The target is an antibiotic biosynthesis monooxygenase from Alphaproteobacteria.

Target sequence: MSFFTISHWEADDWNDEMEAMARDQFAPLIMKVGAQSVNFIQTGDLTFSVVTKYADEATGIAAAQKIAEIRGQAATKLPVRMVSDVKGSTFVSH

Starting nanobody, numbered sequentially along its chain: EVKLVESGGGLVQPGGSLRLSCAASGGSFSTSLMGWYRQTPGKQRDLVADITSLGITLYGDSVKGRFTISRDNTKNTVYLQMNSLKPEDTAVYYCARIDIRSRGRVLDFKEYWGQGTQVTVSS

This is the structural model for those sequences.
Amino acid sequence: MSFFTISHWEADDWNDEMEAMARDQFAPLIMKVGAQSVNFIQTGDLTFSVVTKYADEATGIAAAQKIAEIRGQAATKLPVRMVSDVKGSTFVSH
Amino acid sequence: EVKLVESGGGLVQPGGSLRLSCAASGGSFSTSLMGWYRQTPGKQRDLVADITSLGITLYGDSVKGRFTISRDNTKNTVYLQMNSLKPEDTAVYYCARIDIRSRGRVLDFKEYWGQGTQVTVSS
């Protein structure tokens, strides 16, 4: 069963340069900690969510400390802050 | 042709320091994710440190606080400063280059590896 983490973020500002940092800097690092995919989803003008898929729960747990470091660096380099996160395994998938 | 050449390995006493260098040639270094990985016999390569083109870093848990990765995009070189070395750090250290290519909205990763440099931490 796949395992997902979903984090919710607020930004003070959002522009093309910040989107490029997410795409070119942060997404590759997230993939290298063992993710099968990562999606940055715009949920409002200054809110977004990061959805990360892992092959299984063990892989997601093993990545957690490195993900926390990546999140900390994002908050240092961009005017963003994590509001909350959730995680879980899939129980229905199509 | 992408080529990675490591240097700076050797024998050092516990508590000592070493600085590894990796000179990269070929391709576009300035957009690549660079890293150091290490391997002991019979095990998979473990992350030591990654650094993005803009200097965002990620460290393996066992080296955080002791090792520092850095890069000089003008010299196409990535470095690993290793301080407070322990016998557990004994391994072959590999430089890695990960090219991130966008073809439309699809990211494609291609990995390149150096030949490795031995680091031995022993009394």
């Amino acid at each position: 069963m796949s395992f997902f983490t979903i984090s919710h973020w607020e930004a003070d500002d959002w522009n093309d340069e910040m989107e490029a940092m997410a795409r070119d800097q942060f997404a590759p690092l997230i993939m290298k900690v063992g993710a099968q995919s990562v999606n940055f989803i715009q949920t409002g003008d200054l809110t977004f969510s990061v959805v990360t898929k892992y092959a299984d729960e063990a892989t997601g747990i093993a990545a957690a400390q490195k993900i926390a470091e990546i999140r900390g660096q994002a908050a240092t380099k961009l005017p963003v802050r994590m509001v909350s996160d959730v995680k879980g395994s899939t129980f229905v998938s199509h | 042709e992408v080529k990675l050449v490591e240097s700076g390995g050797g024998l050092v006493q516990p508590g000592g320091s070493l600085r590894l260098s990796c000179a990269a040639s070929g391709g576009s270094f300035s957009t690549s994710l660079m890293g150091w990985y290490r391997q002991t016999p019979g095990k998979q390569r473990d992350l030591v440190a990654d650094i993005t083109s803009l200097g965002i870093t990620l460290y393996g848990d066992s080296v955080k606080g002791r090792f520092t990765i850095s890069r000089d995009n003008t010299k196409n070189t990535v470095y690993l400063q290793m301080n407070s070395l322990k016998p557990e750090d004994t391994a072959v250290y590999y430089c890695a280059r990960i090219d991130i290519r966008s073809r439309g909205r699809v990211l494609d990763f291609k990995e390149y590896w150096g030949q490795g440099t031995q680091v031995t931490v022993s009394s």

Nothing here is measured in a lab: every structure and every outcome is a computed prediction.

## Candidate 1: L58Y

Does the binder attach to the target better after L58Y in CDR2?

Prediction: No, it is expected to attach far less well. The binder's Leu58 rests against target Lys66 and Ile70, whereas the tyrosine version has no reliable placement on the target. The larger ring may not fit against this helix. The starting design remains the template, the best design so far, on which each new candidate is built.

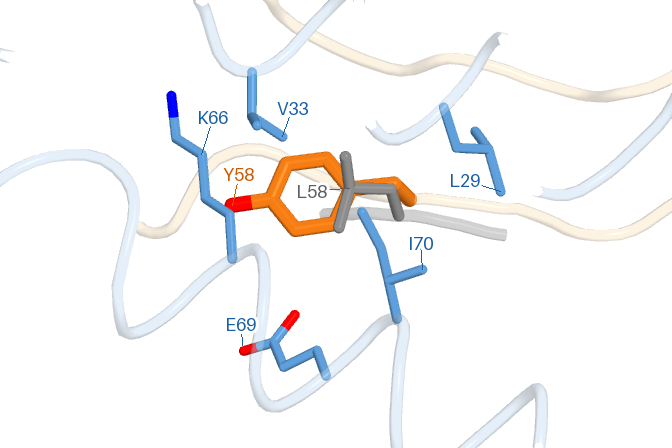
L58Y, with the old side chain in gray, the new one in orange, and target Leu29, Val33, Lys66, Glu69 and Ile70 in blue. In every panel, a dashed line is a polar contact in that particular model; a bond that most other predictions lack is treated as absent in the text.

## Candidate 2: T52E

Does T52E in CDR2 help or hurt?

Prediction: It hurts badly. The binder's Thr52 hydrogen-bonds to target Gln25 and sits against Gln25 and Leu29. With glutamate, no dependable complex emerges, plausibly because a long, charged side chain is hard to accommodate beside a leucine. The template keeps threonine.

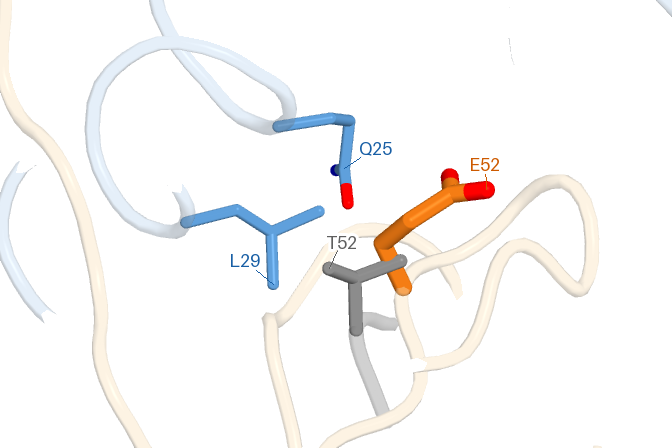
T52E beside target Gln25 and Leu29.

## Candidate 3: D108T

Is D108T in CDR3 likely to hurt the interaction?

Prediction: No, it should actually help. Neither aspartate nor threonine makes lasting contact with the target, so contacts do not explain the gain. D108T enters the template.

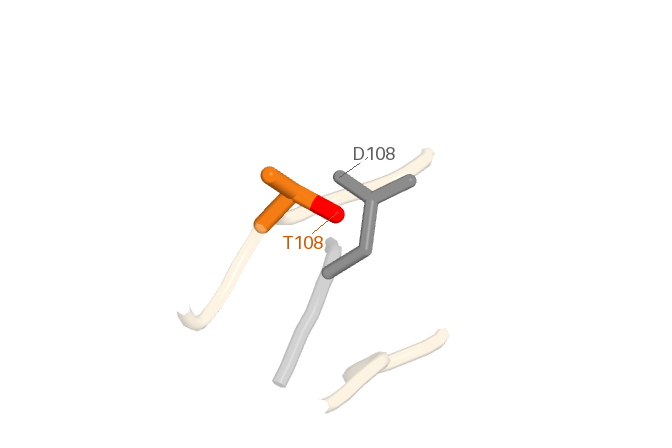
D108T, with no target residue near enough to draw.

## Candidate 4: F109Y

With F109Y in CDR3, does the binder attach better than before?

Prediction: No, modelled binding is about as before. The binder's Phe109 leans on target Met31, while tyrosine only grazes Ala27, Pro28 and Met31. Binder Leu54 and Leu58 gain contact with target Met21 and Lys32 respectively, without a net benefit. The template is unchanged.

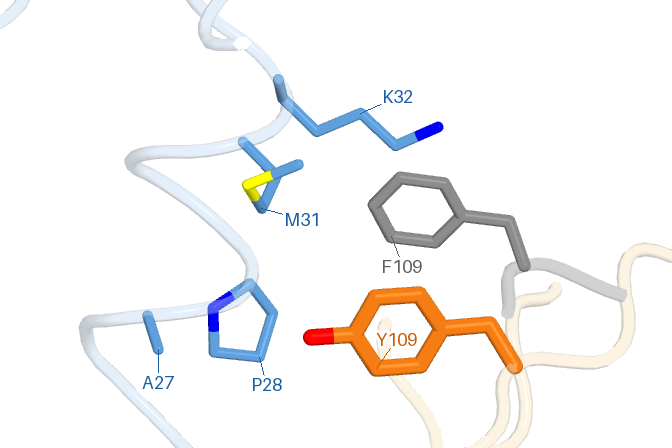
F109Y near target Ala27, Pro28, Met31 and Lys32.

## Candidate 5: I98T

Does I98T in CDR3 help or hurt?

Prediction: It helps. The binder's Ile98 lies against target Lys32. Threonine keeps that contact and adds a hydrogen bond, which isoleucine's side chain cannot offer. Binder Leu33 also settles onto target Pro28, Leu29 and Lys32, although binder Lys64 loses its packing against target Glu69. The smaller, polar residue may both suit the lysine and let its neighbours approach. I98T is carried forward.

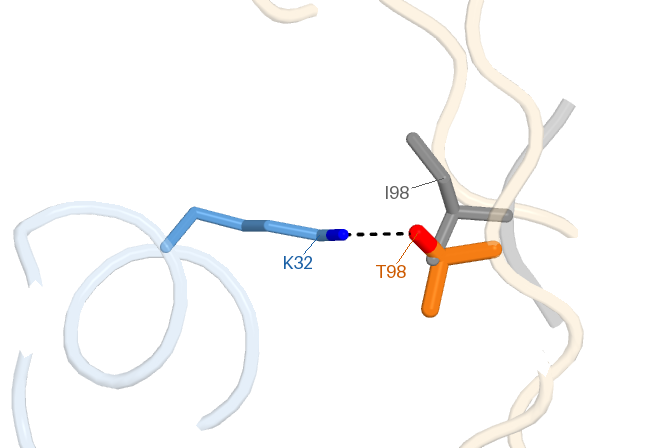
I98T beside target Lys32.

## Candidate 6: I56W + L58N

Is the CDR2 pair I56W + L58N likely to hurt the interaction?

Prediction: Yes, it likely does. The binder's Ile56 nestles among target Gln25, Phe26, Gln73 and Lys77, and its Leu58 meets target Lys66 and Ile70. The mutated binder docks differently, with Trp56 just brushing target Ala68 and Gly72, and Asn58 against target Gln65. Added bulk at 56 or lost hydrophobicity at 58 could be responsible. Neither mutation is kept.

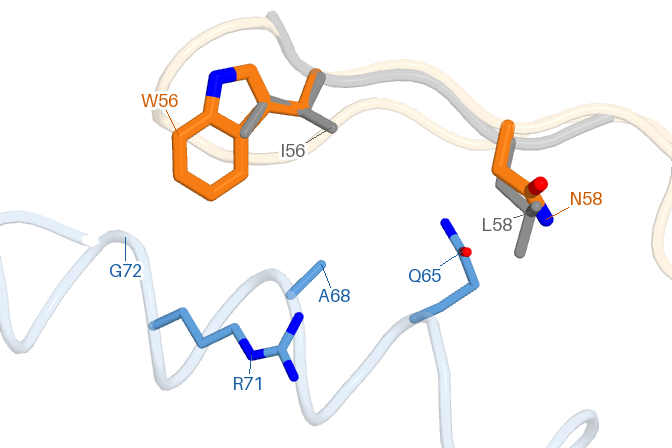
I56W + L58N near target Gln65, Ala68, Arg71 and Gly72, with the old binder overlaid on the new pose.

## Candidate 7: F109Y

Now that the template carries I98T, does F109Y make the binder attach better?

Prediction: No, it is expected to attach about as well as before. The binder's Phe109 touches target Pro28 and Met31, and tyrosine retains only Pro28. Its added hydroxyl finds no partner on the target, and the template keeps phenylalanine.

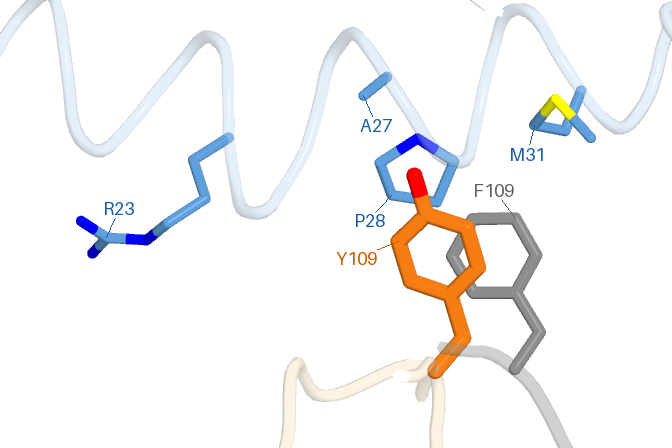
F109Y near target Arg23, Ala27, Pro28 and Met31.

## Candidate 8: I100S

Does I100S in CDR3 help or hurt?

Prediction: It helps. The binder's Ile100 rests on target Pro28, whereas serine meets target Asp24 and hydrogen-bonds to it. Binder Phe109 also gains contact with target Ala27. A hydroxyl is a good partner for aspartate, and this pairing seems worth more than the nonpolar contact it replaces. I100S joins the template.

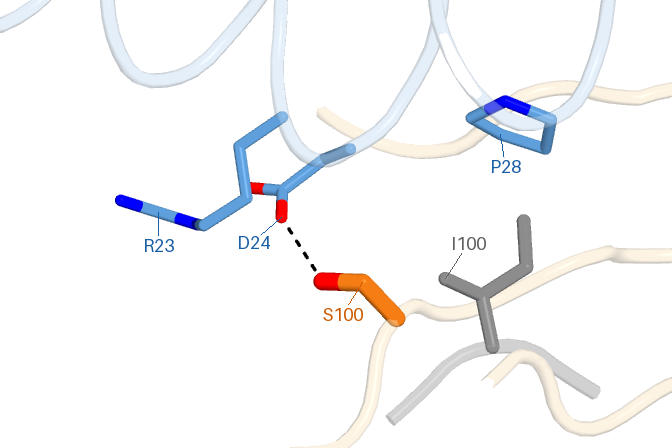
I100S beside target Arg23, Asp24 and Pro28.

## Candidate 9: S53D

Is S53D in CDR2 likely to harm the interaction?

Prediction: Yes, severely. The binder's Ser53 hydrogen-bonds to target Gln25 through both backbone and side chain. Aspartate still touches Gln25 but keeps only the backbone bond. Binder Thr31 also loses its backbone bond to that glutamine, and binder Thr98 leaves target Pro28. A likely cause is that a carboxylate cannot donate a hydrogen bond as a hydroxyl can. Serine stays.

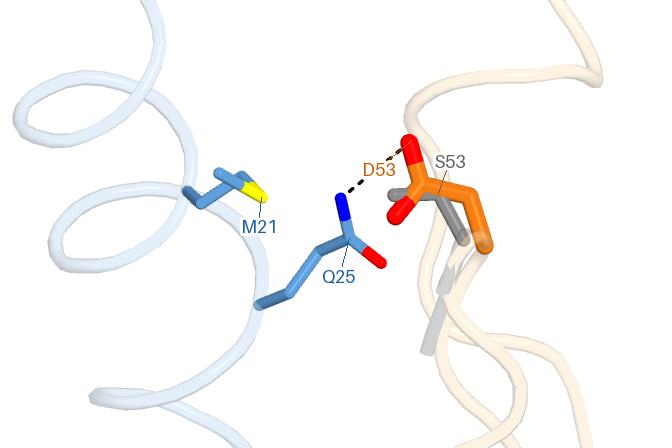
S53D beside target Met21 and Gln25.

## Candidate 10: T31Y + S32L

Does the binder attach better after T31Y + S32L in CDR1?

Prediction: No, computed binding is about the same. Binder residue 31 bonds to target Gln25 through its backbone, which tyrosine can do as well as threonine. Residue 32 only skims that glutamine in either form. Target Lys32 gains a salt bridge to binder Asp50 but loses contact with binder Leu33. The pair is not adopted.

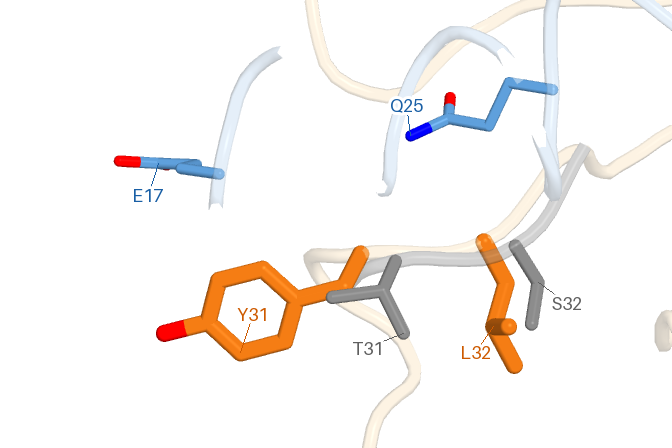
T31Y + S32L near target Glu17 and Gln25.

## Candidate 11: R103V + F109Y

Does R103V + F109Y in CDR3 help or hurt?

Prediction: It helps. Binder residue 103 has no persistent target contact before or after. The binder's Phe109 lies against target Ala27, Pro28 and Met31, while tyrosine keeps Pro28 and hydrogen-bonds to the backbone of target Arg23. Meanwhile, binder Thr31 loses its backbone bond to target Gln25, and binder Leu33 leaves target Lys32.

The new bond may contribute, but F109Y alone is neutral on earlier templates and R103V is untested alone, so the gain belongs to the pair. Both enter the template.

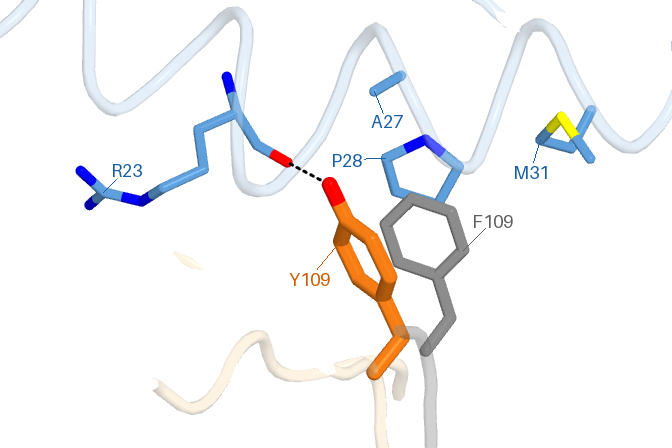
F109Y beside target Arg23, Ala27, Pro28 and Met31.

## Candidate 12: S100I

Is the CDR3 reversion S100I likely to hurt the interaction?

Prediction: Yes, a great deal. The binder gives up Ser100's hydrogen bond to target Asp24 as isoleucine returns to target Pro28. Other contacts shift too: binder Tyr37 loses its hydrogen bond to target Lys32, and binder Ser53 its backbone bond to target Gln25. New packing against target Lys32 and Lys66 does not compensate. This supports a small polar residue here, and the template keeps Ser100.

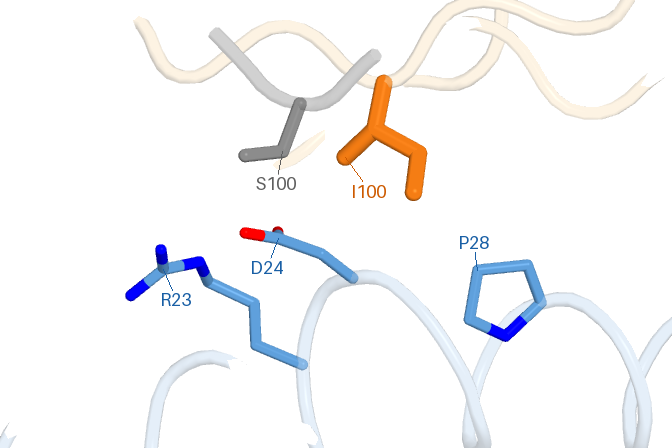
S100I beside target Arg23, Asp24 and Pro28.

## Candidate 13: L33N + I56S

After L33N + I56S, in CDR1 and CDR2, does the binder attach better?

Prediction: No, it is expected to attach far less well. The binder's Leu33 covers target Pro28 and Leu29, and its Ile56 fits against target Phe26, Gln73, Ala74 and Lys77. With both made polar, the binder cannot be placed with confidence. Lost hydrophobic packing is a plausible cause, though each mutation's share is unknown. Both are discarded.

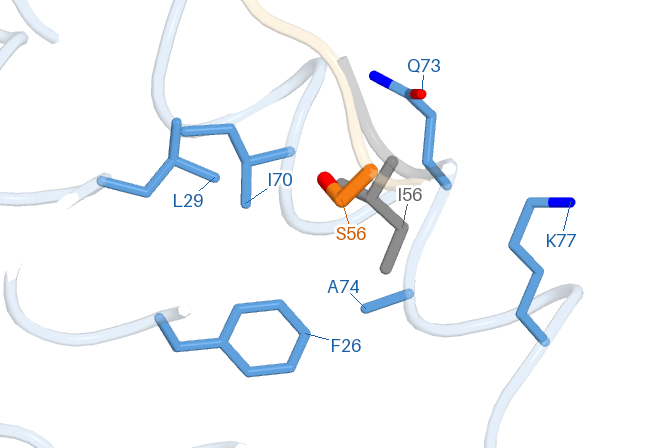
I56S, overlaid on the earlier design's pose, among target Phe26, Leu29, Ile70, Gln73, Ala74 and Lys77.

## Candidate 14: Y109R

Does Y109R in CDR3 help or hurt?

Prediction: It hurts. Arginine preserves tyrosine's bond to the backbone of target Arg23 and its contact with target Pro28, but the salt bridge from binder Glu111 to target Lys32 disappears. Extra positive charge near these basic target residues may upset that pairing. Tyr109 stays.

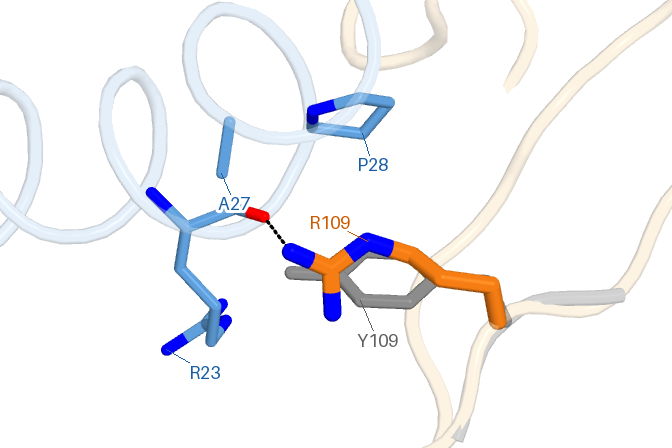
Y109R beside target Arg23, Ala27 and Pro28.

## Candidate 15: L33R

Is L33R in CDR1 likely to hurt the interaction?

Prediction: Yes, greatly. The binder's Leu33 sits on target Pro28 and Leu29, and the arginine version yields no trustworthy bound arrangement. That nonpolar patch probably offers little to a long, charged side chain. The template retains leucine.

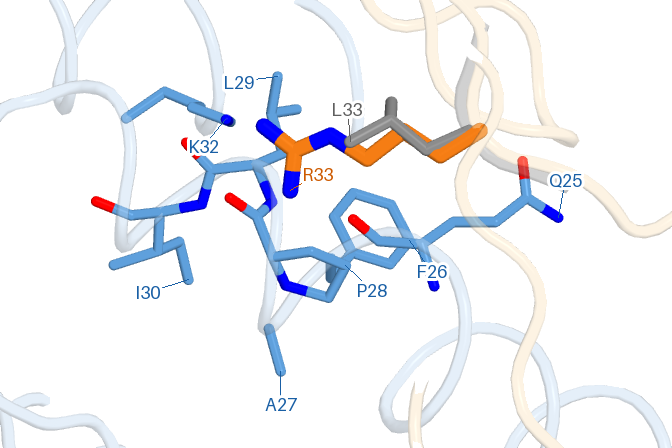
L33R, overlaid on the earlier design's pose, near target residues including Gln25, Pro28, Leu29 and Lys32.

## Candidate 16: S53T

Does the binder attach better with S53T in CDR2?

Prediction: No, modelled binding is about as before. Threonine reproduces serine's backbone and side-chain hydrogen bonds to target Gln25. Taken with S53D, this suggests that the hydroxyl matters and an extra methyl group is tolerated. The template keeps serine.

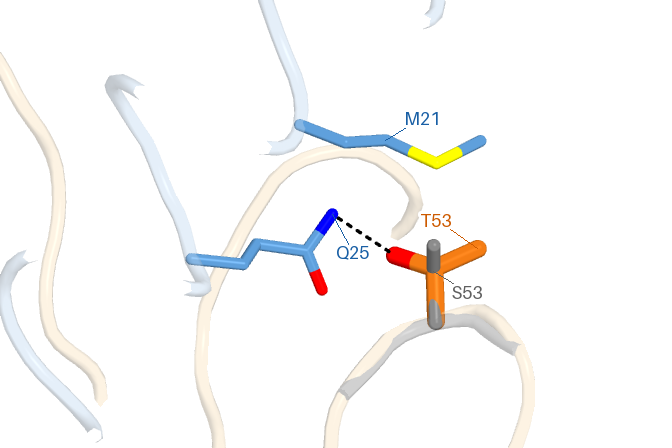
S53T beside target Met21 and Gln25.

## Candidate 17: S32N

Does S32N in CDR1 help or hurt?

Prediction: It hurts. The binder's Ser32 makes only glancing contact with target Gln25, and asparagine has no stable contact at all. So small a difference does not explain the decline, especially as leucine is tolerated here alongside T31Y. The mutation is dropped.

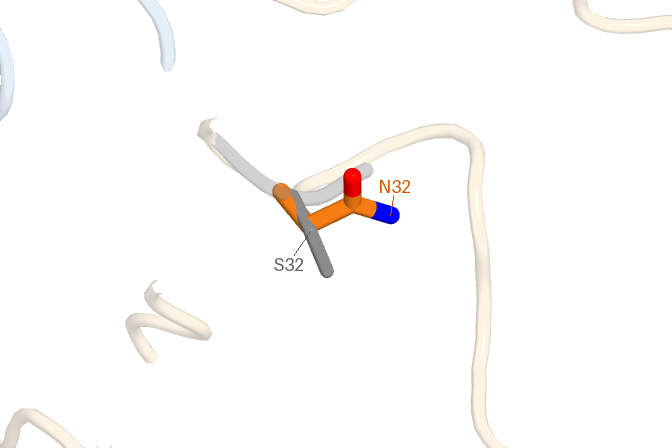
S32N, with the old binder overlaid on the new pose and no target residue near enough to draw.

## What the target wants

The best design is candidate 11, which carries I98T + I100S + R103V + D108T + F109Y. It is predicted to bind far better than the starting nanobody, and its interface is modelled with confidence.

Final sequence: EVKLVESGGGLVQPGGSLRLSCAASGGSFSTSLMGWYRQTPGKQRDLVADITSLGITLYGDSVKGRFTISRDNTKNTVYLQMNSLKPEDTAVYYCARTDSRSVGRVLTYKEYWGQGTQVTVSS

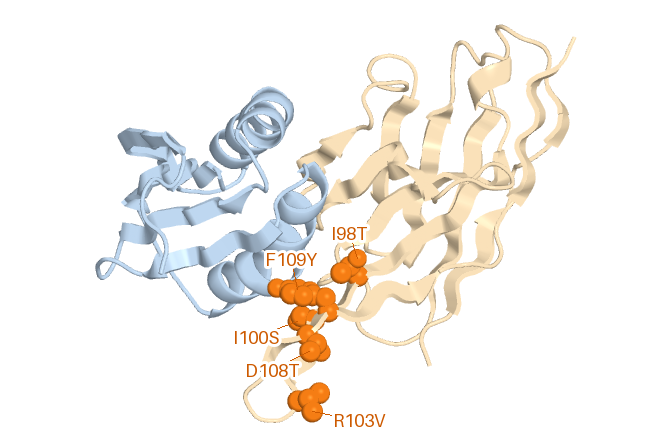
The whole final complex, with the target in pale blue, the binder in pale orange and the side chains changed from the start as orange spheres.

The predictions favor medium-sized aliphatic side chains against the target's helices. Binder Leu33 covers target Pro28 and Leu29, and binder Ile56 fits among target Phe26, Gln73, Ala74 and Lys77. In the final complex, binder Leu58 meets target Leu29, Lys32, Val33 and Lys66.

Around this core, they favor small hydroxyl-bearing residues on the binder: Thr52 and either serine or threonine at 53 beside target Gln25, and Ser100 bonded to target Asp24. Binder Thr98 belongs with these, although it ends up against target Pro28 without its earlier bond to Lys32. Position 109 suits an aromatic ring, with the final tyrosine reaching the backbone of target Arg23. Salt bridges join binder Asp61, Lys64 and Glu111 to target Lys66, Glu69 and Lys32 respectively. Binder Thr108 is favored without any steady contact, as is Val103 when paired with Tyr109.

On the binder, the predictions argue against arginine at 33 or 109, glutamate at 52, aspartate at 53, tyrosine at 58, isoleucine at 100 and asparagine at 32. They also disfavor the paired mutations that make the aliphatic core bulkier or more polar.